This site on a PAS domain-containing protein from Gammaproteobacteria asks a binder to handle two kinds of chemistry side by side. Arginines and lysines project from its strands and loops, close to exposed aromatic rings and a helix that mixes charged and hydrophobic residues. An antibody has to cover the nonpolar surface without burying those charges unpaired.

Target sequence: MENYALLAFRHAPTPIVVLSYRRIKALNDAFANLFGYTHDELLNQSMQKLFPSVEDFEKIGKEALTGLGLQTNRHYCDERFMRHKTGEIFWATTHGRTLTPDDPFKLAIWHFEKKPQVLSESQLTAREAQIAQYVV

Starting antibody Fv: VH: EVQLVESGGGLIQPGGSLRLSCAASGLTLSSYNMHWVRQAPGKGLEWVSVLEIDGDTDYADSVKGRFTISRNNSKNTLYLQMNSLRAEDTAIYYCARLKKFGLDSWGQGTLVTVSS VL: DIQMTQSPSSVSASVGDRVTITCRASQGISLYLAWYQQKPGKAPQLLIYAASYLQSGVPPRFSGSGSGTDFTLTITSLQPEDFASYYCQQSWDSFPWTFGGGTKVEIK

Backbone model:
Amino acid sequence: MENYALLAFRHAPTPIVVLSYRRIKALNDAFANLFGYTHDELLNQSMQKLFPSVEDFEKIGKEALTGLGLQTNRHYCDERFMRHKTGEIFWATTHGRTLTPDDPFKLAIWHFEKKPQVLSESQLTAREAQIAQYVV
Amino acid sequence: EVQLVESGGGLIQPGGSLRLSCAASGLTLSSYNMHWVRQAPGKGLEWVSVLEIDGDTDYADSVKGRFTISRNNSKNTLYLQMNSLRAEDTAIYYCARLKKFGLDSWGQGTLVTVSS
Amino acid sequence: DIQMTQSPSSVSASVGDRVTITCRASQGISLYLAWYQQKPGKAPQLLIYAASYLQSGVPPRFSGSGSGTDFTLTITSLQPEDFASYYCQQSWDSFPWTFGGGTKVEIK
Repeated sequence: MENYALLAFRHAPTPIVVLSYRRIKALNDAFANLFGYTHDELLNQSMQKLFPSVEDFEKIGKEALTGLGLQTNRHYCDERFMRHKTGEIFWATTHGRTLTPDDPFKLAIWHFEKKPQVLSESQLTAREAQIAQYVV
Repeated sequence: EVQLVESGGGLIQPGGSLRLSCAASGLTLSSYNMHWVRQAPGKGLEWVSVLEIDGDTDYADSVKGRFTISRNNSKNTLYLQMNSLRAEDTAIYYCARLKKFGLDSWGQGTLVTVSS
Repeated sequence: DIQMTQSPSSVSASVGDRVTITCRASQGISLYLAWYQQKPGKAPQLLIYAASYLQSGVPPRFSGSGSGTDFTLTITSLQPEDFASYYCQQSWDSFPWTFGGGTKVEIK
């Protein structure tokens, strides 16, 4: 029998990843395509290689822990640079929520929205500074 | 009340095999990531292995290829199959449950001695 | 693998003393650090998770601090039951989730 919930997850146009204690336990096709990896390359792996630097990955680790695990809202949302398998840096909205409120990182769902490069003047100045960090 | 009880330790010669058991009560093992941690006599703690909820496993380099973690859900029991044992595997072996980024429940440990 | 360097390896102290134990990670681990207490002949017990959060039942004289690579466990007003070994452990993102070498707190 076809599993409609699995089909919906696999084929949803939104990039979705499921994490347990920061390790990738499931991902849909849109997530794999966004980052340029295969499912096998990402399953059971750290998210670390999807971030521009170790420093960025550490920073999100702290912010996510605070937002999902240590605060009552159980949700986290941010905009940040991410890293494609080819090394291309792109801007995305990241959104996390827990499915296990009593142990918030036991099972967490994150989704991503790739953002266009069109910016306001203030966003452009901040984004230019962040891009300068990554152009080496 | 959560209880984890290890058993199956003992004296074994180098090259031998032993299977450790960790019987759980007060929790369903398949709902948690479960770990083995060992401690050689007079030494510190060393992480050994994990079995994640979805069945994925990982091992310390020192035991990879020789040890296998598994569980039997109907018996609510975690196992560590230890093959090709070496003197440096001599330790007390603890099973432990992961919750909130910490190993919050531990068994009493079972001693494995590998000696000629 | 992430190496956890714990210091001192031992400390002699008296009841009522303030004891500070440090733990350094070989790379940034954010707040993903736990502290354990182990009394002789007993299994370890979780004291602190996520660098600074006390496990249920842990007395408030224990505190944890730090983020990134440098972490501290502090015992204010040491009690007789606090003479034990203490271990840090990182739970960052990739296995192995390594322990520090331990600190033995002994009665002076």

All structures here are computed, and every verdict on binding comes from a predicted score for the interface, not from a measurement. Binder residues carry H: or L: for the heavy or light chain, target residues have no prefix, and numbering runs sequentially along each chain. Each mutant is compared with its parent, the best design up to that point.

## Mutant 1: H:D56 and H:L98

H:D56→E/H:L98→G ranks worse than the starting design, which remains the parent. In CDR-H2, H:D56 forms a salt bridge with R23 and rests against N44, while H:L98 in CDR-H3 lies against Y21. Neither replacement keeps a consistent contact, and the antibody sits differently on the target. Glutamate may place the charge too far out, and glycine removes a hydrophobic side chain, but their effects cannot be separated.

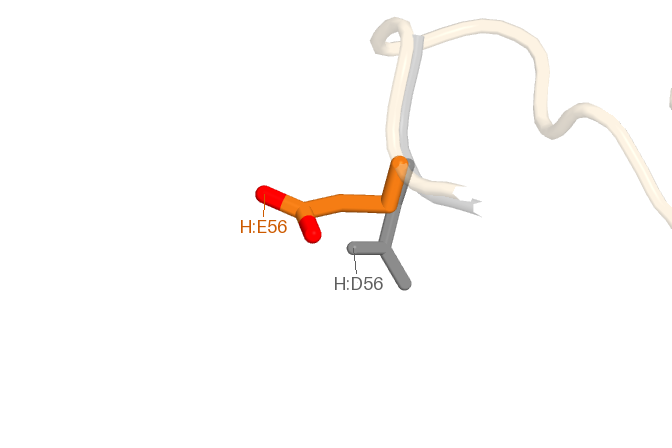
H:D56→E, with the old binder overlaid on the new pose, the old side chain gray and the new one orange; target residues, blue in close-ups, are too distant to be drawn here. Only one of the repeated predictions is pictured each time, with dashes for its possible hydrogen bonds; some don't hold up in repeat predictions, and the text doesn't count them.

## Mutant 2: L:I29

L:I29→V is predicted to bind far worse and is dropped. This CDR-L1 isoleucine only grazes E58, and valine makes no lasting contact with the target. So small a change in contacts does not explain so large a loss.

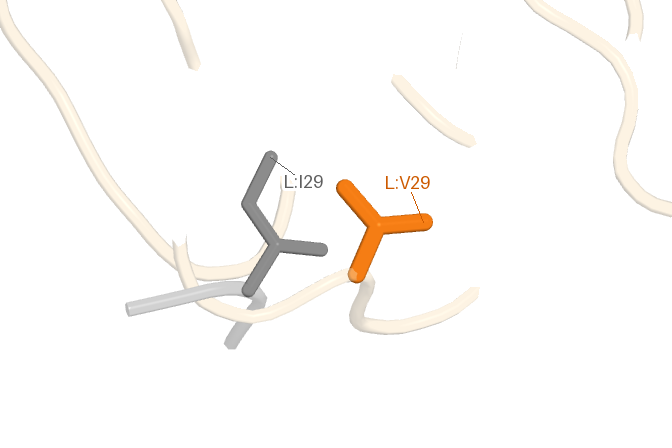
L:I29→V, with no target residue near enough to be drawn.

## Mutant 3: H:L98

With H:L98→Y, the modelled interface deteriorates sharply, and the parent stands. Leucine sits against Y21, whereas the tyrosine mutant cannot be placed reliably on the target. A larger, rigid, hydroxyl-bearing ring may not fit the space beside Y21, though there is no trustworthy structure to confirm this.

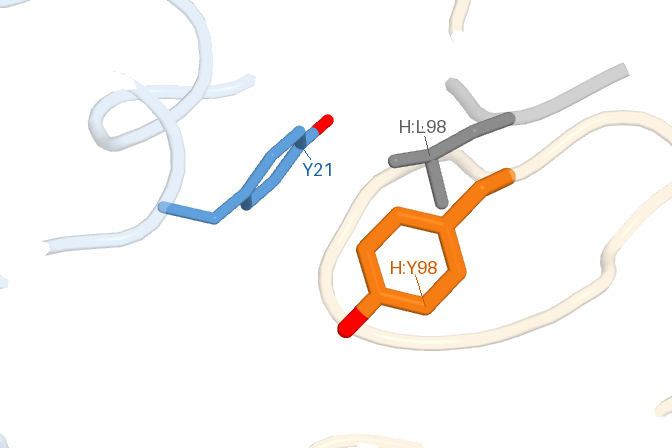
H:L98→Y, shown with target Y21.

## Mutant 4: L:D93

L:D93→E is far inferior by the score and is not kept. The CDR-L3 aspartate hydrogen-bonds to S46 and nestles against both S46 and F57. Glutamate still touches S46 but loses the hydrogen bond and the F57 contact. Since the charge is unchanged, reach is the likely issue: an extra methylene can carry a carboxylate past its partner.

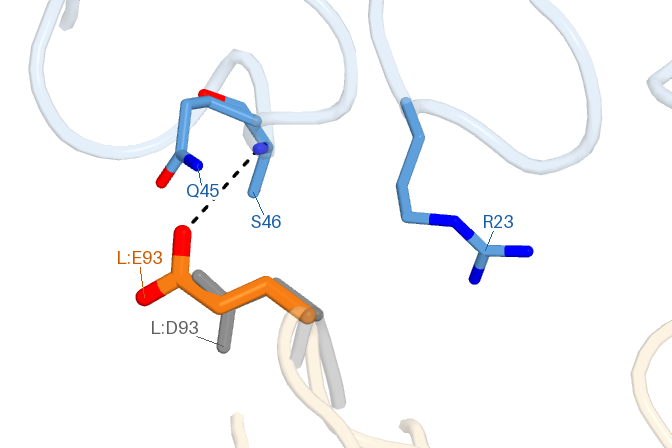
L:D93→E with target R23, Q45 and S46, the old binder overlaid on the new pose.

## Mutant 5: L:L31 and L:Y53

The pair L:L31→F/L:Y53→M ranks worse, leaving the parent unchanged. In CDR-L1, L:L31 lies along the helix at K62 and L65; phenylalanine meets G61 and K62 instead. In CDR-L2, methionine gives up the tyrosine's contact with L70.

L:W92 gains a contact with Q48, but H:D56 loses its salt bridge to R23, and L:S30 and L:Y32 lose their hydrogen bonds to the backbone of K62 and G61, respectively. Such scattered changes suggest a shift in how the Fv is seated, which either mutation could cause.

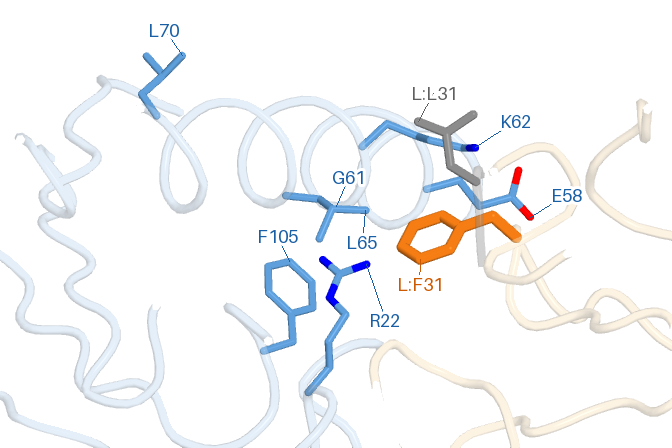
L:L31→F among target R22, E58, G61, K62, L65, L70 and F105.

## Mutant 6: H:D58 and L:Y32

The pair H:D58→S/L:Y32→F is predicted to bind better and becomes the parent. L:Y32 lies against R22, G61 and L65 and hydrogen-bonds to the G61 backbone. Phenylalanine gives up that bond, keeps R22 and G61, and trades L65 for F105. In CDR-H2, H:D58 has no persistent contact, while serine just brushes R23. Elsewhere, L:W92 gains a hydrogen bond to Q48, and L:S30 loses its bond to the K62 backbone.

Without a hydroxyl to satisfy, the ring may settle more comfortably toward F105. The serine arrives with it, however, so the gain belongs to the pair.

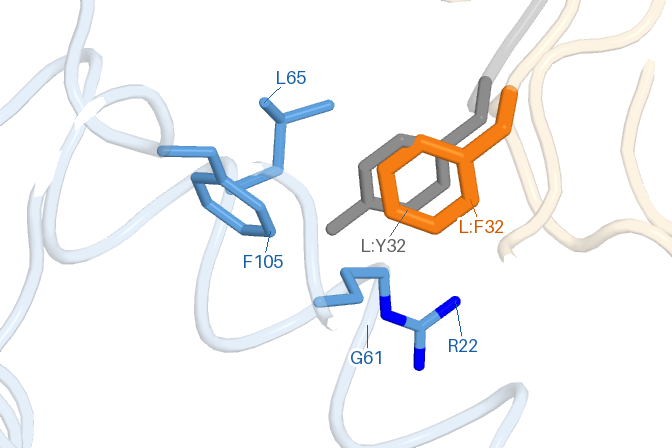
L:Y32→F with target R22, G61, L65 and F105.

## Mutant 7: L:F32

L:F32→M is inferior by the score, so phenylalanine stays. Where the ring presses against R22, G61 and F105, methionine only skims them. H:D56 also loses a salt bridge that it makes to K25 in this parent, and L:W97 comes away from Y21. Hydrophobicity alone seems insufficient: a flat ring probably covers the backbone exposed at a helical glycine better than a flexible chain can.

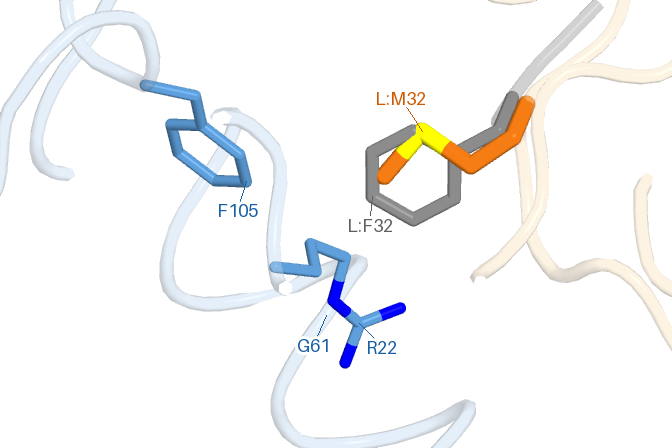
L:F32→M with target R22, G61 and F105.

## Mutant 8: L:I29

L:I29→V, now made in the current parent, ranks about the same and is not adopted. Both side chains make only a glancing contact with E58. L:S30 recovers its hydrogen bond to the K62 backbone, and L:W92 exchanges its bond to Q48 for one from its own backbone to R22. The same mutation is very costly in mutant 2, so its predicted effect appears to depend on the surrounding sequence, for reasons the contacts do not reveal.

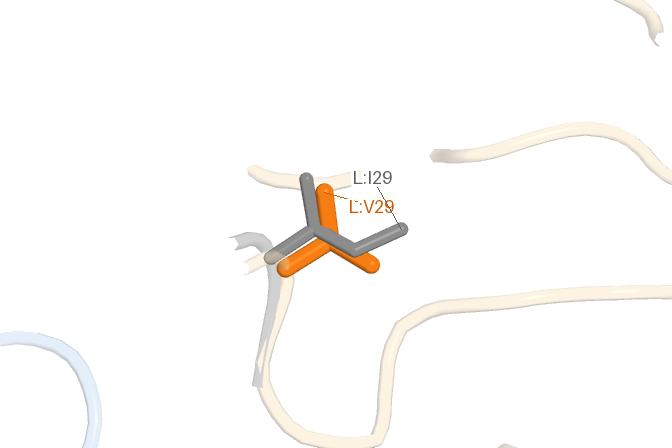
L:I29→V, with no target residue within drawing distance.

## Mutant 9: H:E52

With H:E52→D, the modelled interface deteriorates, and glutamate is retained. This CDR-H2 glutamate forms salt bridges with both R23 and K25, whereas aspartate reaches only K25. H:D56 loses R23 as well, H:I53 leaves K106, and L:F32 leaves F105.

New contacts do not make up the difference: the H:K100 backbone hydrogen-bonds to Y21, H:F101 meets L65, and L:S30 bonds to the K62 backbone. The longer acid seems necessary to span the basic pair, the reverse of the length preference at L:D93.

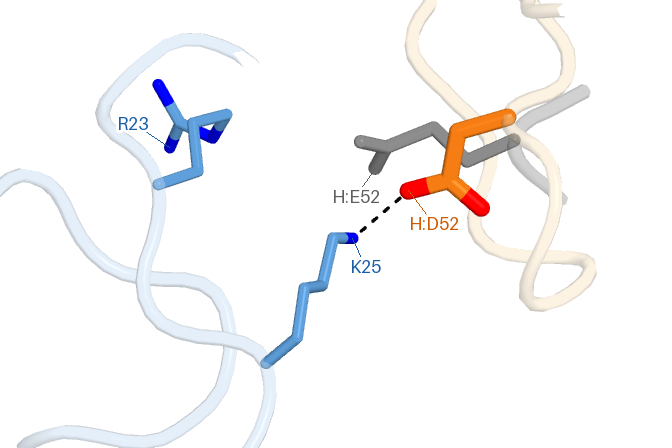
H:E52→D with target R23 and K25.

## Mutant 10: H:D56 and L:F32

H:D56→G/L:F32→W is predicted to bind worse, and neither mutation is kept. Glycine forfeits the aspartate's salt bridges to R23 and K25 and its contact with N44. Tryptophan preserves the ring contacts with R22, G61 and F105 and adds L65, although L:W97 loses Y21. The missing acid is a plausible cause, but the larger ring could also contribute, and tryptophan is not tested alone.

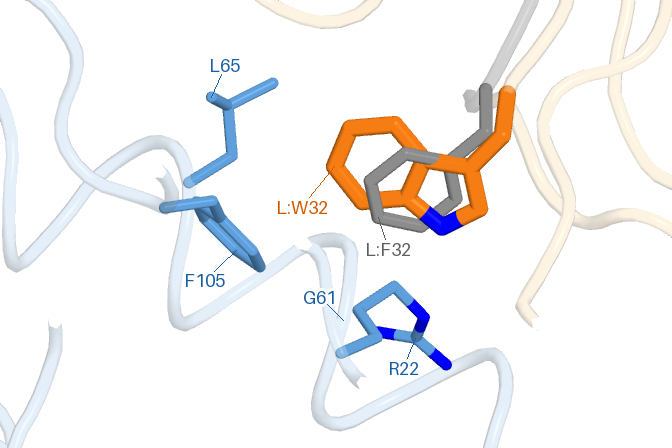
L:F32→W with target R22, G61, L65 and F105.

## Mutant 11: L:F32

L:F32→R ranks far worse and is discarded. In place of close packing against R22, G61 and F105, arginine makes only marginal contact with Y21 and R22. The L:D93 backbone gains a hydrogen bond to R23, but H:D56 loses K25 and L:W97 loses Y21, as with methionine. The heavier penalty may come from putting a positive charge beside R22 as well as removing the ring.

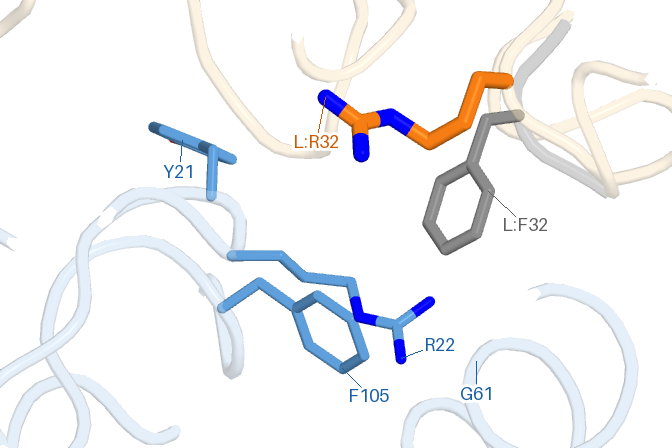
L:F32→R with target Y21, R22, G61 and F105.

## Mutant 12: L:S30

L:S30→E is far inferior by the score, so serine remains. In the parent, serine tucks against E58 and hydrogen-bonds to its backbone. Glutamate forms a salt bridge with R22, touches E58, G61 and K62, and bonds to the K62 backbone, while L:W97 loses Y21.

These local contacts look favorable and do not account for the result. Stripping water from a carboxylate next to the acidic E58 may cost more than the salt bridge returns.

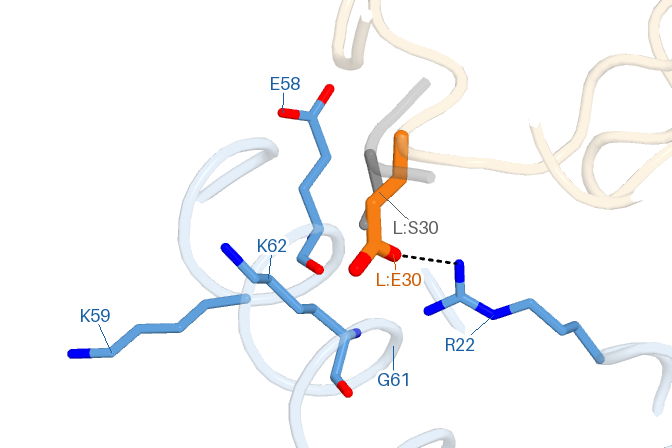
L:S30→E with target R22, E58, K59, G61 and K62.

## Mutant 13: L:W92

L:W92→F is superior by the score and becomes the parent. The CDR-L3 tryptophan lies against R22, F57 and E58 and hydrogen-bonds to Q48. Phenylalanine loses that bond, keeps F57 and E58, adds V54, and engages R22 through a hydrogen bond from its own backbone. The L:S30 backbone also gains a bond to E58. The smaller ring probably fits the helix surface more snugly, letting the neighboring main chain reach its partners.

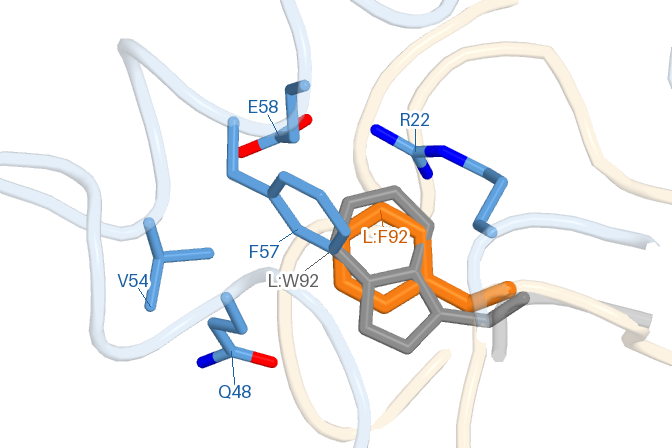
L:W92→F with target R22, Q48, V54, F57 and E58.

## Mutant 14: H:K99

H:K99→I leaves the modelled interface essentially level with the parent's and is not carried forward. The CDR-H3 lysine lightly touches Y21, D102 and D103, and isoleucine does the same with Y21 and D103. Despite the nearby acids, lysine forms no salt bridge, which may be why its charge is dispensable.

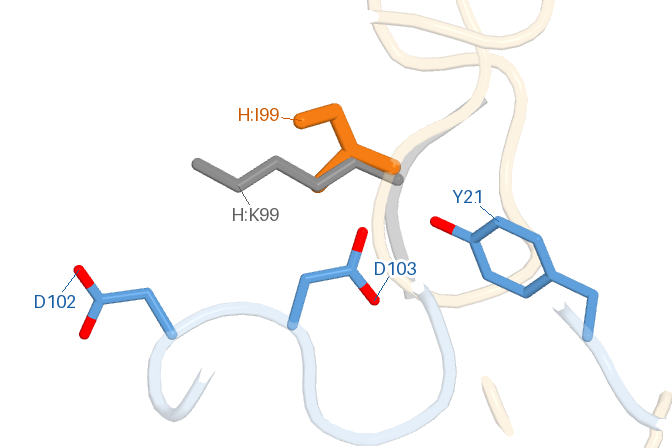
H:K99→I with target Y21, D102 and D103.

## Mutant 15: H:D54 and H:F101

H:D54→E/H:F101→R is predicted to bind far worse and is set aside. In the parent, H:D54 lies against K25 and forms a salt bridge with it, while H:F101 in CDR-H3 sits among Y21, R22 and F105. The mutant has no dependable binding orientation. Arginine would bring positive charge close to R22, and glutamate could upset the pairing with K25; either or both may be responsible.

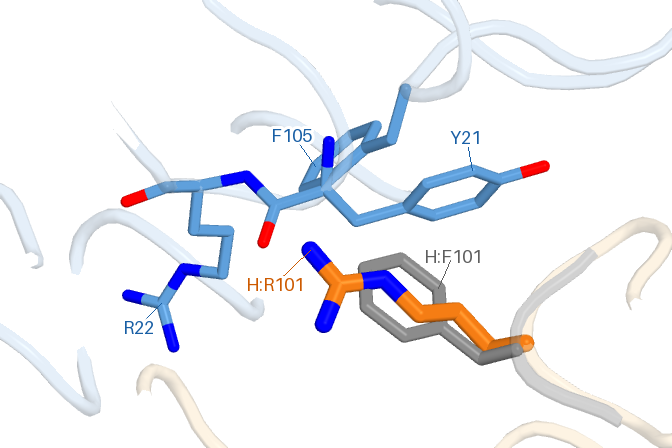
H:F101→R with target Y21, R22 and F105, the mutant overlaid on the parent's pose.

## Mutant 16: H:Y32 and H:D54

With H:Y32→L/H:D54→E, the modelled interface deteriorates severely, and the parent is kept. H:Y32 in CDR-H1 only brushes K106, whereas H:D54 pairs with K25. Again the mutant cannot be positioned with confidence. Sharing H:D54→E with mutant 15 makes the longer acid a suspect, but it is never isolated, and the tyrosine could matter for the shape of its loop.

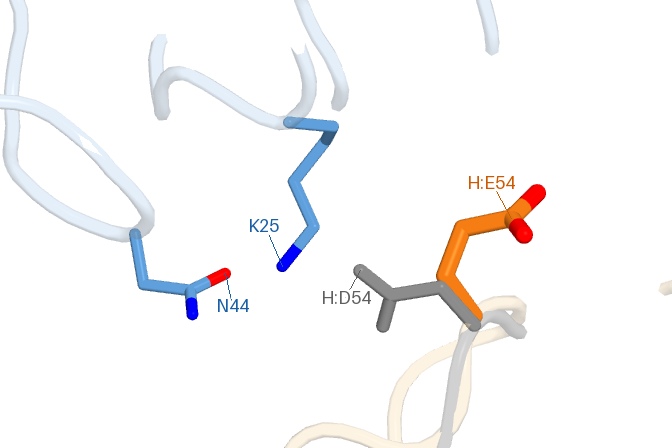
H:D54→E with target K25 and N44, the mutant overlaid on the parent's pose.

## The resulting design

The best design is mutant 13, carrying H:D58→S/L:Y32→F/L:W92→F. It ranks far better than the start, and its interface is predicted with confidence.

Final sequence: VH: EVQLVESGGGLIQPGGSLRLSCAASGLTLSSYNMHWVRQAPGKGLEWVSVLEIDGDTSYADSVKGRFTISRNNSKNTLYLQMNSLRAEDTAIYYCARLKKFGLDSWGQGTLVTVSS VL: DIQMTQSPSSVSASVGDRVTITCRASQGISLFLAWYQQKPGKAPQLLIYAASYLQSGVPPRFSGSGSGTDFTLTITSLQPEDFASYYCQQSFDSFPWTFGGGTKVEIK

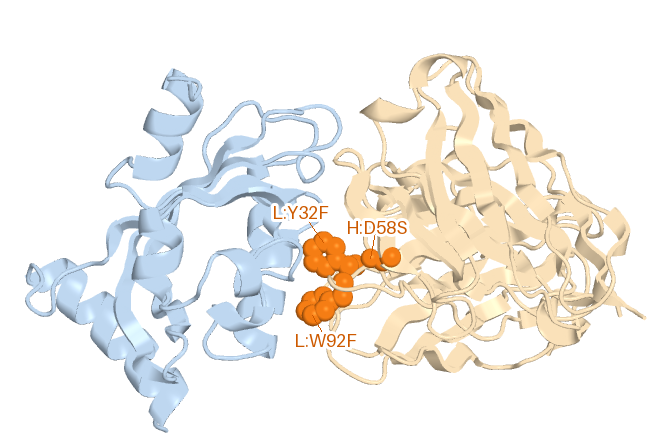
The whole final complex, with the target pale blue, the binder pale orange and the side chains that differ from the start as orange spheres.

## What the target asks of a binder

Opposite R23 and K25, the predictions favor an acidic CDR-H2: glutamate at H:52 and, on the weaker evidence of paired mutations, aspartate at H:54 and H:56. They also favor the short acid of L:D93 against S46. Swapping aspartate and glutamate should not be assumed harmless here, since every mutant containing such a swap ranks worse or far worse.

Along the helix, the predictions favor phenylalanine at L:92, against V54, F57 and E58, and at L:32, against R22, G61 and F105. The latter outranks methionine and arginine directly, though its advantage over tyrosine is seen only together with H:D58→S. Around Y21, the best model retains the hydrophobic H:L98, H:F101 and L:W97, and loss of the L:W97 contact recurs among poorer mutants. Backbone hydrogen bonds from H:S31 to K106 and from H:K100 to D103 add to the interface, while H:99 tolerates isoleucine.

The predictions argue against tyrosine at H:98, glutamate in place of the small L:S30, and positive charge facing R22, and they give no reason to shorten L:I29. Overall they favor compact rings on the nonpolar surface and acids whose length matches the distance to their partners.